Shaping a small helical binder for a DUF1559 protein

A tryptophan sits among the greasy side chains at this site on the DUF1559 domain-containing protein of Fimbriiglobus ruber, with exposed backbone and several aspartates around the margins. Facing it is an 82-residue minibinder. All structures and binding effects described here come from a prediction model, and none from laboratory measurement.

The target sequence, possibly one domain of the protein, is MQKDGKKLLSWRVQILPYIDQDGLYKKFKLDEPWDSEHNKKVLEENLMPPVYALPGLTKPGEKATHLQVFVGNGAFFDADKPTAIKDVTDGTSNTIMAVNGAKAVPWTKPADIEFDPKADPKTSLLLYDDGYILLFADGSVRFASKNITADTLRKLITRAGGEVVDNRDF

The starting binder is GAETENDRRVRRLNAGYAPAVAREYGISDAAVERAIRRRERMLRELQAEVRPGDVDKMLAIRMLKPGISIKRNYLAAQRAAR

Computed backbone of the complex, before any changes:
């Protein structure tokens, strides 16, 4: 849930009903933080959905994920809501929606990458199989070269300025 | 067209999920096929109902697609092995 500038649970929990995990979704208390006594117990007693894992890296039973999104400063997701993020079904093939962050987080924790347009985004990314796994807004998965320039990667993280300004027109 | 290096890397990544698919569905091609069809129906329904600003549905749509690809890759690999 994302309300009043505080996220209680990750988007990874919120989407469970839509990825065939409704039974797990119903075990969480959505009005409590991810680290409440109840929600920590749900995390510990249930398997992390496999789509949040990376083969060869994530160990069996592990509860931490690298799968994260960039937020704010023109990234696909806006840190200062409303939840009006534009262009959903007509997604752009040139905009990153999700990535693997360099540091794993508990998969239920609302922890994502604040986009810093002045930093090299690679410092926030996990190098996996000699490249960066990128999930694009059109649903495609692609590997970016480890040698991708910071400028190119920033362009992929952000939409053209006009489209970000239009996110209230959804 | 010809398979690119990126396509090969994605196929290898998808193949890495085969143990998880096997744990969930066993060796049943029919069970995996039913799971794909269920998720494809969910994808179509979400795409028809999603509105601007619905972050959860937007993320769900995009997470469904790689999940379907993983299962299709699993079936293709199982059938090639027979």
């Amino acid at each position: 849930m994302q309300k009043d500038g505080k996220k209680l649970l990750s988007w990874r929990v919120q989407i469970l009903p839509y990825i065939d995990q409704d039974g797990l979704y119903k075990k969480f208390k959505l009005d409590e933080p991810w680290d409440s006594e109840h929600n920590k117990k749900v995390l510990e007693e249930n398997l992390m959905p496999p789509v949040y894992a990376l083969p060869g890296l994530t160990k069996p039973g592990e509860k931490a994920t690298h799968l994260q999104v960039f937020v704010g400063n023109g990234a696909f997701f806006d840190a200062d809501k409303p939840t009006a993020i534009k262009d959903v079904t007509d997604g752009t093939s040139n905009t990153i929606m999700a990535v693997n962050g360099a540091k794993a987080v508990p998969w239920t924790k609302p922890a994502d990458i604040e986009f810093d347009p002045k930093a090299d985004p690679k410092t926030s990314l996990l190098l996996y199989d000699d490249g960066y796994i990128l999930l694009f807004a059109d649903g495609s998965v692609r590997f970016a070269s480890k040698n991708i320039t910071a400028d190119t990667l920033r362009k992929l993280i952000t939409r053209a300025g006009g489209e970000v300004v239009d996110n209230r027109d959804f | 067209g010809a398979e690119t290096e990126n396509d090969r890397r994605v196929r290898r990544l998808n193949a890495g999920y085969a143990p998880a698919v096997a744990r969930e569905y066993g060796i049943s091609d029919a069970a995996v096929e039913r799971a794909i069809r269920r998720r494809e129906r969910m994808l179509r329904e979400l795409q028809a109902e999603v509105r601007p600003g619905d972050v959860d549905k937007m993320l769900a749509i995009r997470m469904l697609k790689p999940g379907i690809s993983i299962k299709r890759n699993y079936l293709a690999a199982q059938r090639a092995a027979r």

The binder's first helix lies along target P55 and F143, its second passes Y18 and D20, and its third covers the hydrophobic patch around W11. Each round makes replacements in the best binder so far, called the reference, and is judged against it.

What happens with L13→F and L46→M together? Binder L13 rests against target P55, Y128, I133 and F143, and binder L46 against Y18. The pair ranks worse. Both keep their partners and F13 adds target L54, but binder N6 and V10 stop packing against target R142 and V141. The ring may nudge the first helix, though either replacement could be responsible.

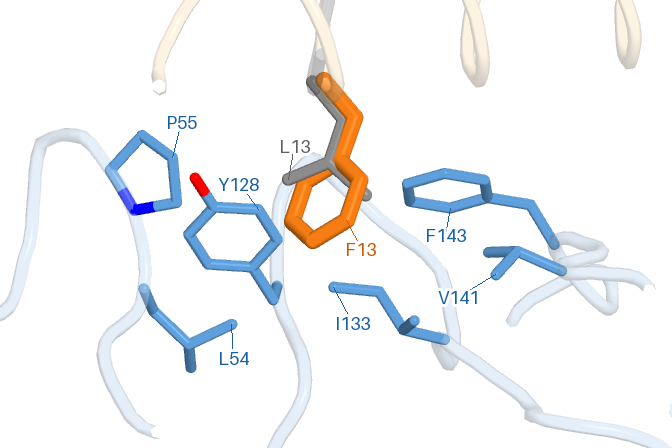
Binder L13→F near target P55, Y128 and F143, with the old side chain gray, the new one orange and the target blue. Here and below, any dashes link polar atoms that lie close in one sampled model; the discussion ignores those that don't recur across predictions.

How about L13→Y alone, in that same hydrophobic cluster? Computed binding goes down. The tyrosine trades target Y128 for V141, and neighbouring contacts shuffle. With both aromatic variants falling behind, the space probably suits leucine's smaller, branched shape.

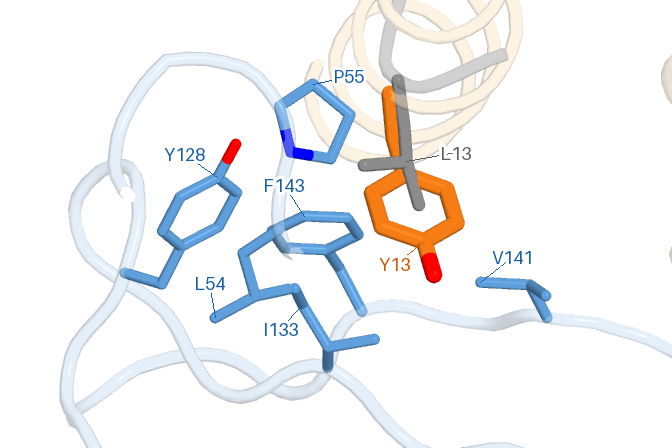
Binder L13→Y among target P55, Y128, I133, V141 and F143.

Does Q47→E matter, at a second-helix position with no lasting target contact? The ranking is about level. The glutamate finds no partner either, so its charge seems to count for little here.

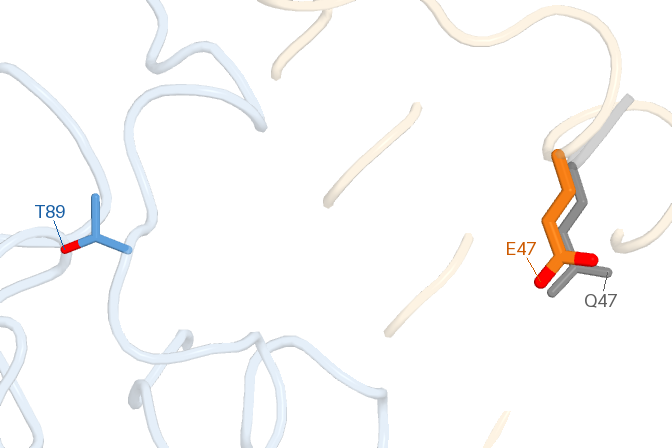
Binder Q47→E with target T89.

And N73→S, at a third-helix position that also has no stable contact? It ranks better and becomes the reference. Serine stays off the target too, but binder N6 gains a hydrogen bond to the backbone of target V141, and binder K65 settles against G139. The benefit is presumably indirect, perhaps through how the helix sits.

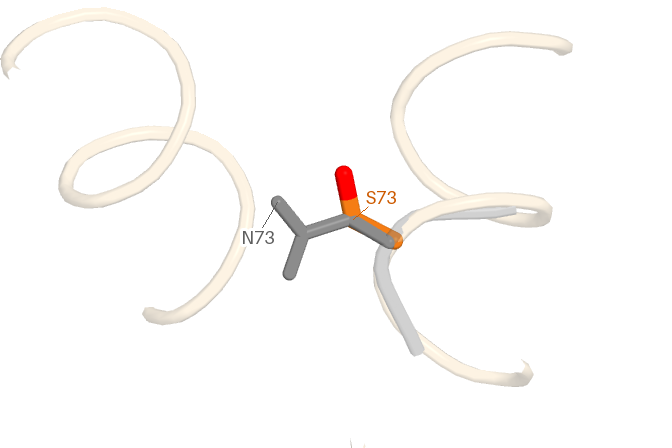
Binder N73→S, with no target residue near enough to draw.

What comes of V55→M with A60→F? Binder V55 touches target F77, while A60 tucks against I15 and Y18. Computed binding drops sharply. M55 still meets F77, but F60 loses I15, and binder M63 parts from target V51 and L67. A ring in alanine's place may prop the helix away from the surface, although the methionine could contribute.

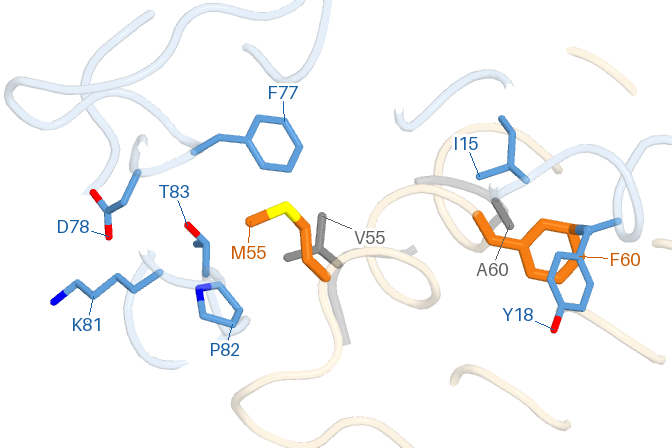
Binder V55→M and A60→F near target I15, Y18 and F77.

How do V55→D and P66→V fare? Besides V55 on target F77, this involves binder P66, which lies against L135 and V141. The design ranks better, and both replacements carry forward. D55 stays by F77 and V66 meets target V51, while binder K65 lets go of D138 and G139. Aspartate often stabilizes the start of a helix, and removing a proline restores a backbone hydrogen-bond donor, so either could be steadying the third helix.

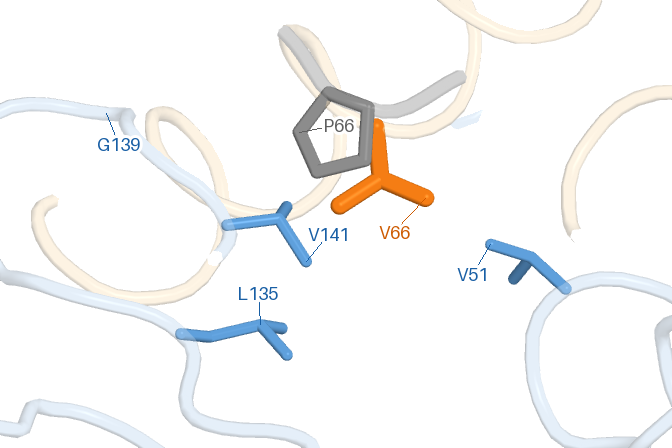
Binder P66→V with target V51, L135, G139 and V141.

What about G16→F with D54→E? Binder G16 only grazes target P55, and D54, in a loop, grazes T83. The variant ranks far worse, and the model cannot place it confidently on the target. There may be no room for a ring where glycine was, but without a reliable structure or separate tests that is a guess.

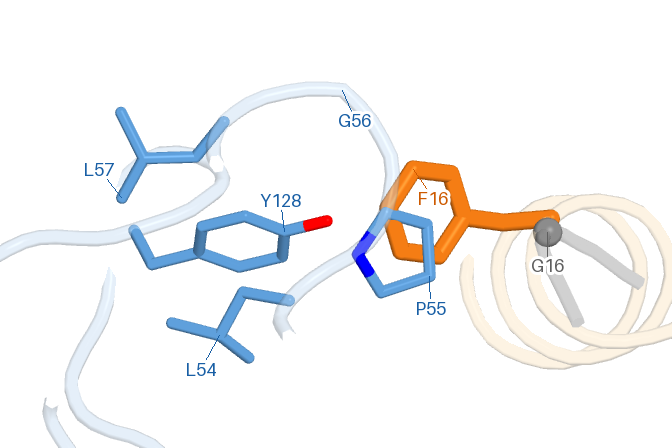
Binder G16→F near target L54, P55 and L57, with the variant overlaid on the earlier pose.

What does R9→S do? Binder R9 forms a salt bridge with target D129, hydrogen-bonds to its backbone and leans on F143. Computed binding goes down. Serine keeps the F143 contact but loses both links to D129, which suggests that arginine's reach and positive charge are useful beside this acidic loop.

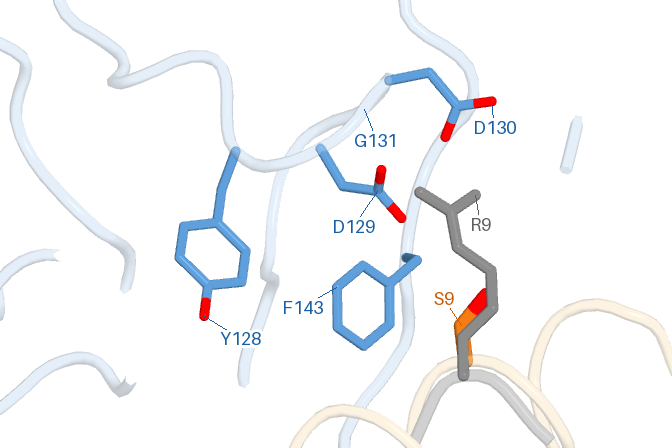
Binder R9→S with target D129, D130 and F143.

Does Y25→M register, given that binder Y25 only brushes target D20? It ranks far worse. Methionine makes no sustained contact, and losing so faint a touch does not explain so large a fall.

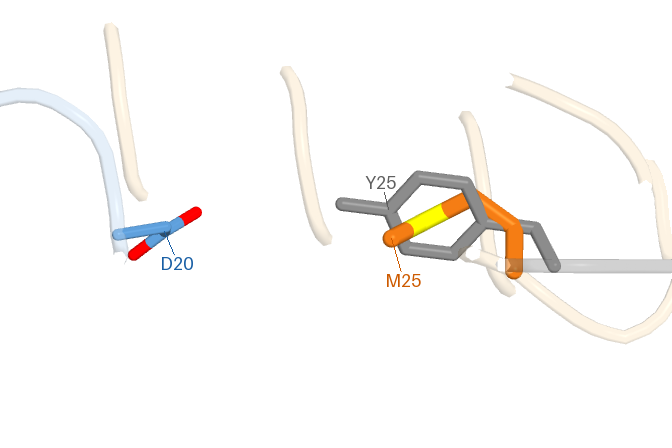
Binder Y25→M beside target D20.

Where do Y17→W and A60→L lead? Binder Y17 hydrogen-bonds to the backbone of target A53 and rests on P55, and A60 sits against I15 and Y18. Computed binding falls steeply, with no trustworthy placement of the binder. Tryptophan lacks tyrosine's hydroxyl, and leucine again enlarges position 60. Either could disturb the fit.

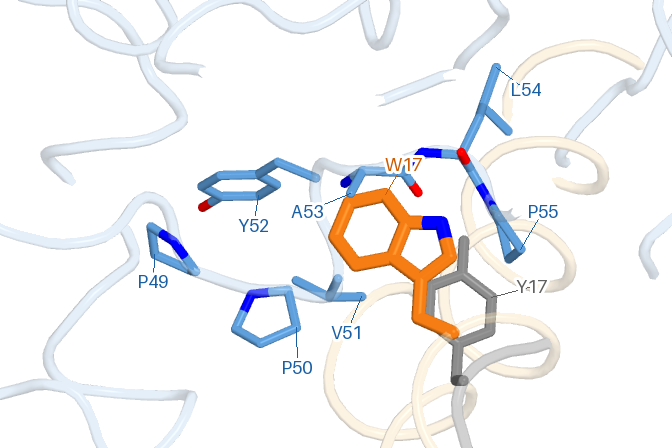
Binder Y17→W near target A53 and P55, with the variant overlaid on the earlier pose.

What follows from P52→V and R62→K? Binder P52 touches target A84. Binder R62 now lies against M97, L135 and G139, with hydrogen bonds to the backbone of F136, G139 and S140. The ranking hardly moves. V52 shifts to target P82, and lysine reproduces arginine's contacts, as might be expected of another long, positive side chain.

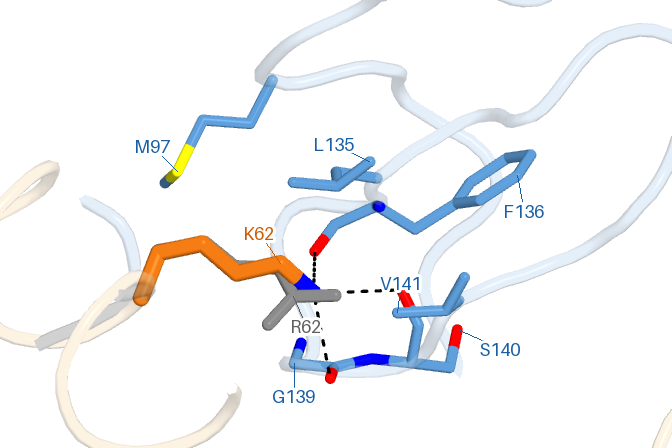
Binder R62→K with target M97, L135, F136, G139 and S140.

What if R62→F, at that same hydrogen-bonding position, comes with L64→A, where the leucine touches target Y18? Computed binding is about unchanged. F62 packs against target M97, A98 and L135 without the hydrogen bonds, and A64 loses contact. Those bonds appear dispensable, perhaps because nonpolar packing can stand in for them.

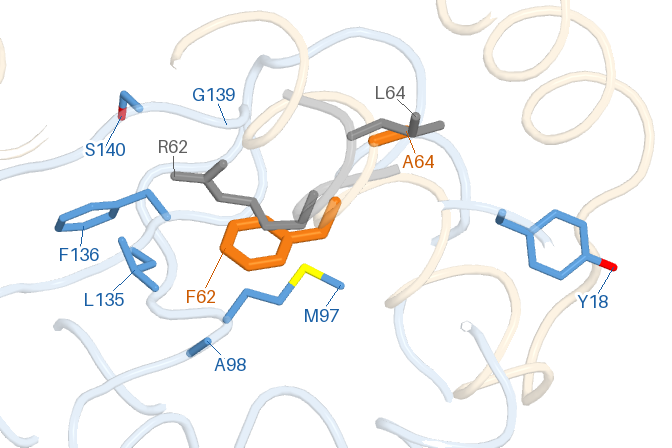
Binder R62→F and L64→A near target Y18, M97, A98 and L135.

How does R62→V do alongside I27→G? The arginine has the same partners as before, and binder I27 is a loop residue with no regular target contact. Computed binding goes up, making this the reference. V62 nestles against target M97, L135, A137 and G139, and binder K65 regains its hydrogen bond to the D138 backbone. Valine may fit this patch neatly, or glycine, still off the target, may relax the loop. The round cannot separate them.

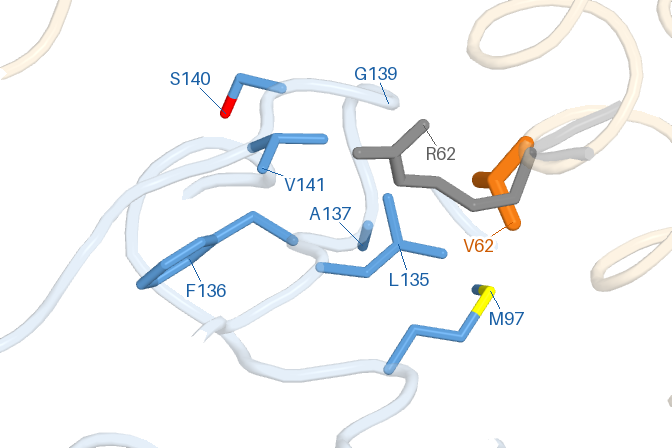
Binder R62→V among target M97, L135, A137 and G139.

What is the effect of R12→Y, where binder R12 has its own salt bridge to target D129? The design ranks about the same. Tyrosine holds no contact, so this bridge seems less important than the links made by binder R9.

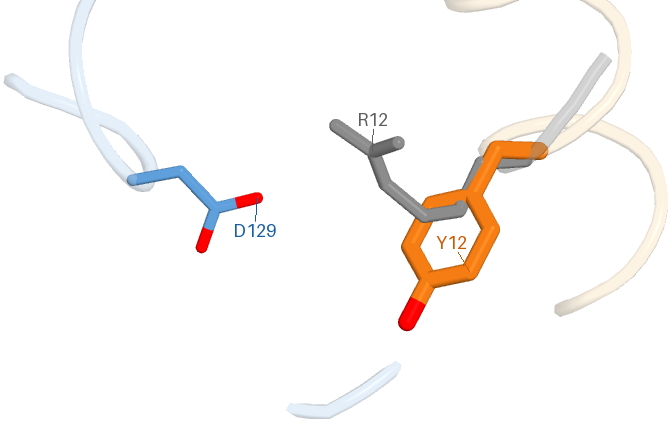
Binder R12→Y beside target D129.

Do D56→N and M58→W shift anything? Binder D56 touches target Q14, and M58 touches F76 and T83. Computed binding stays roughly level. N56 moves to target I15, while W58 spreads across F76, I85, T92 and M97 and hydrogen-bonds to the A137 backbone. There seems to be room for a large ring, but the wider contact brings this pair no clear gain.

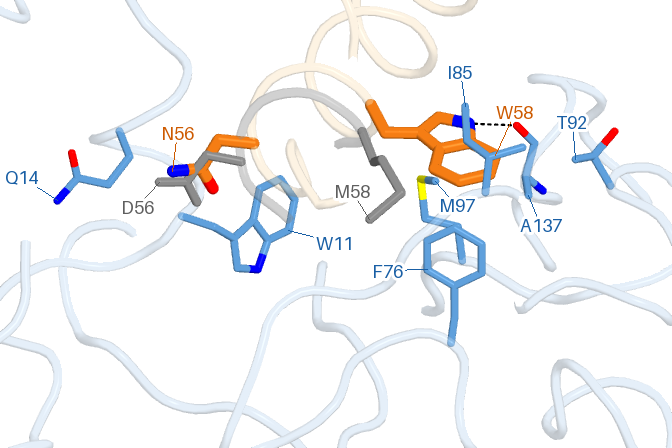
Binder M58→W and D56→N near target Q14, F76, I85, M97 and A137.

What about R38→K with R39→N? Binder R38 forms a salt bridge with target D20, and R39 hydrogen-bonds to the I19 backbone. The result is essentially a tie. K38 scarcely reaches D20, but binder N39 and Y25 hydrogen-bond to it and K71 supplies a salt bridge, possibly making up the loss.

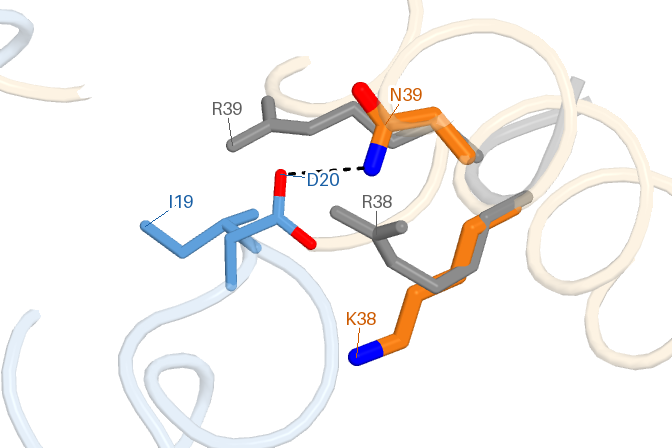
Binder R39→N and R38→K beside target I19 and D20.

How do Y25→T and L59→I compare? Binder Y25 skims target D20, while L59 sits against W11, F77 and M97. The ranking is much the same. I59 keeps those partners and adds I15, in line with its similar size and greasiness. T25 has no stable contact, so the earlier fall with methionine is unlikely to reflect a simple need for tyrosine.

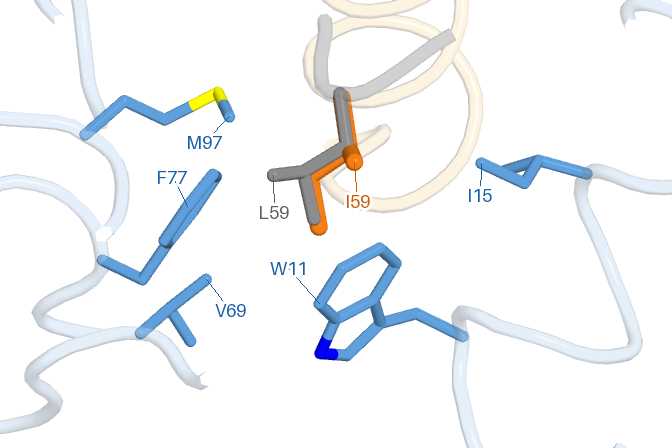
Binder L59→I among target W11, I15, V69, F77 and M97.

The best design overall carries I27→G, V55→D, R62→V, P66→V and N73→S. It ranks far better than the start, and its interface is predicted with confidence.

Its sequence is GAETENDRRVRRLNAGYAPAVAREYGGSDAAVERAIRRRERMLRELQAEVRPGDDDKMLAIVMLKVGISIKRSYLAAQRAAR

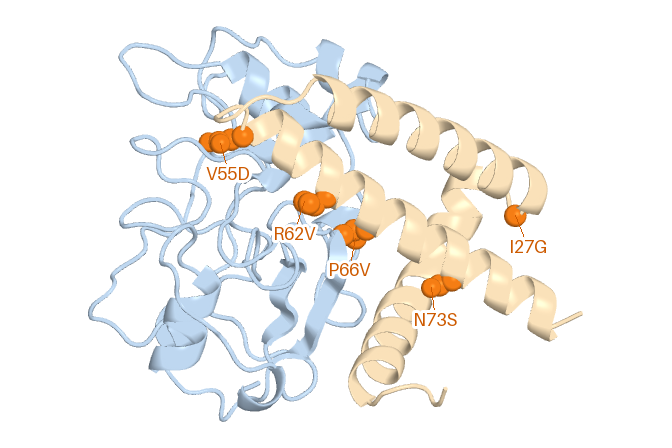
The final complex, with the target pale blue, the binder pale orange and side chains changed from the start shown as orange spheres.

The predictions favor a hydrophobic third helix against this target. Binder position 59 takes leucine or isoleucine against target W11, F77 and M97, while M63, never varied, covers I15, V51, Y52 and L67. The best design has valines at 62 and 66 beside target L135, aspartate at 55, glycine at 27 and serine at 73, although only the serine's benefit was tested alone.

On the first helix, they favor leucine at 13 against target P55, Y128, I133 and F143, and arginine at 9 for D129. Binder Y17 is worth keeping for its bond to the A53 backbone. The salt bridges from binder R12 and R38 look more negotiable.

They argue against aromatics at binder position 13, serine at 9 and methionine at 25. Bulk at 16 or 60 and tryptophan at 17 also look risky, though each was tried only with another replacement. Here, keeping the close fit of the helices appears to do more for computed binding than adding larger side chains.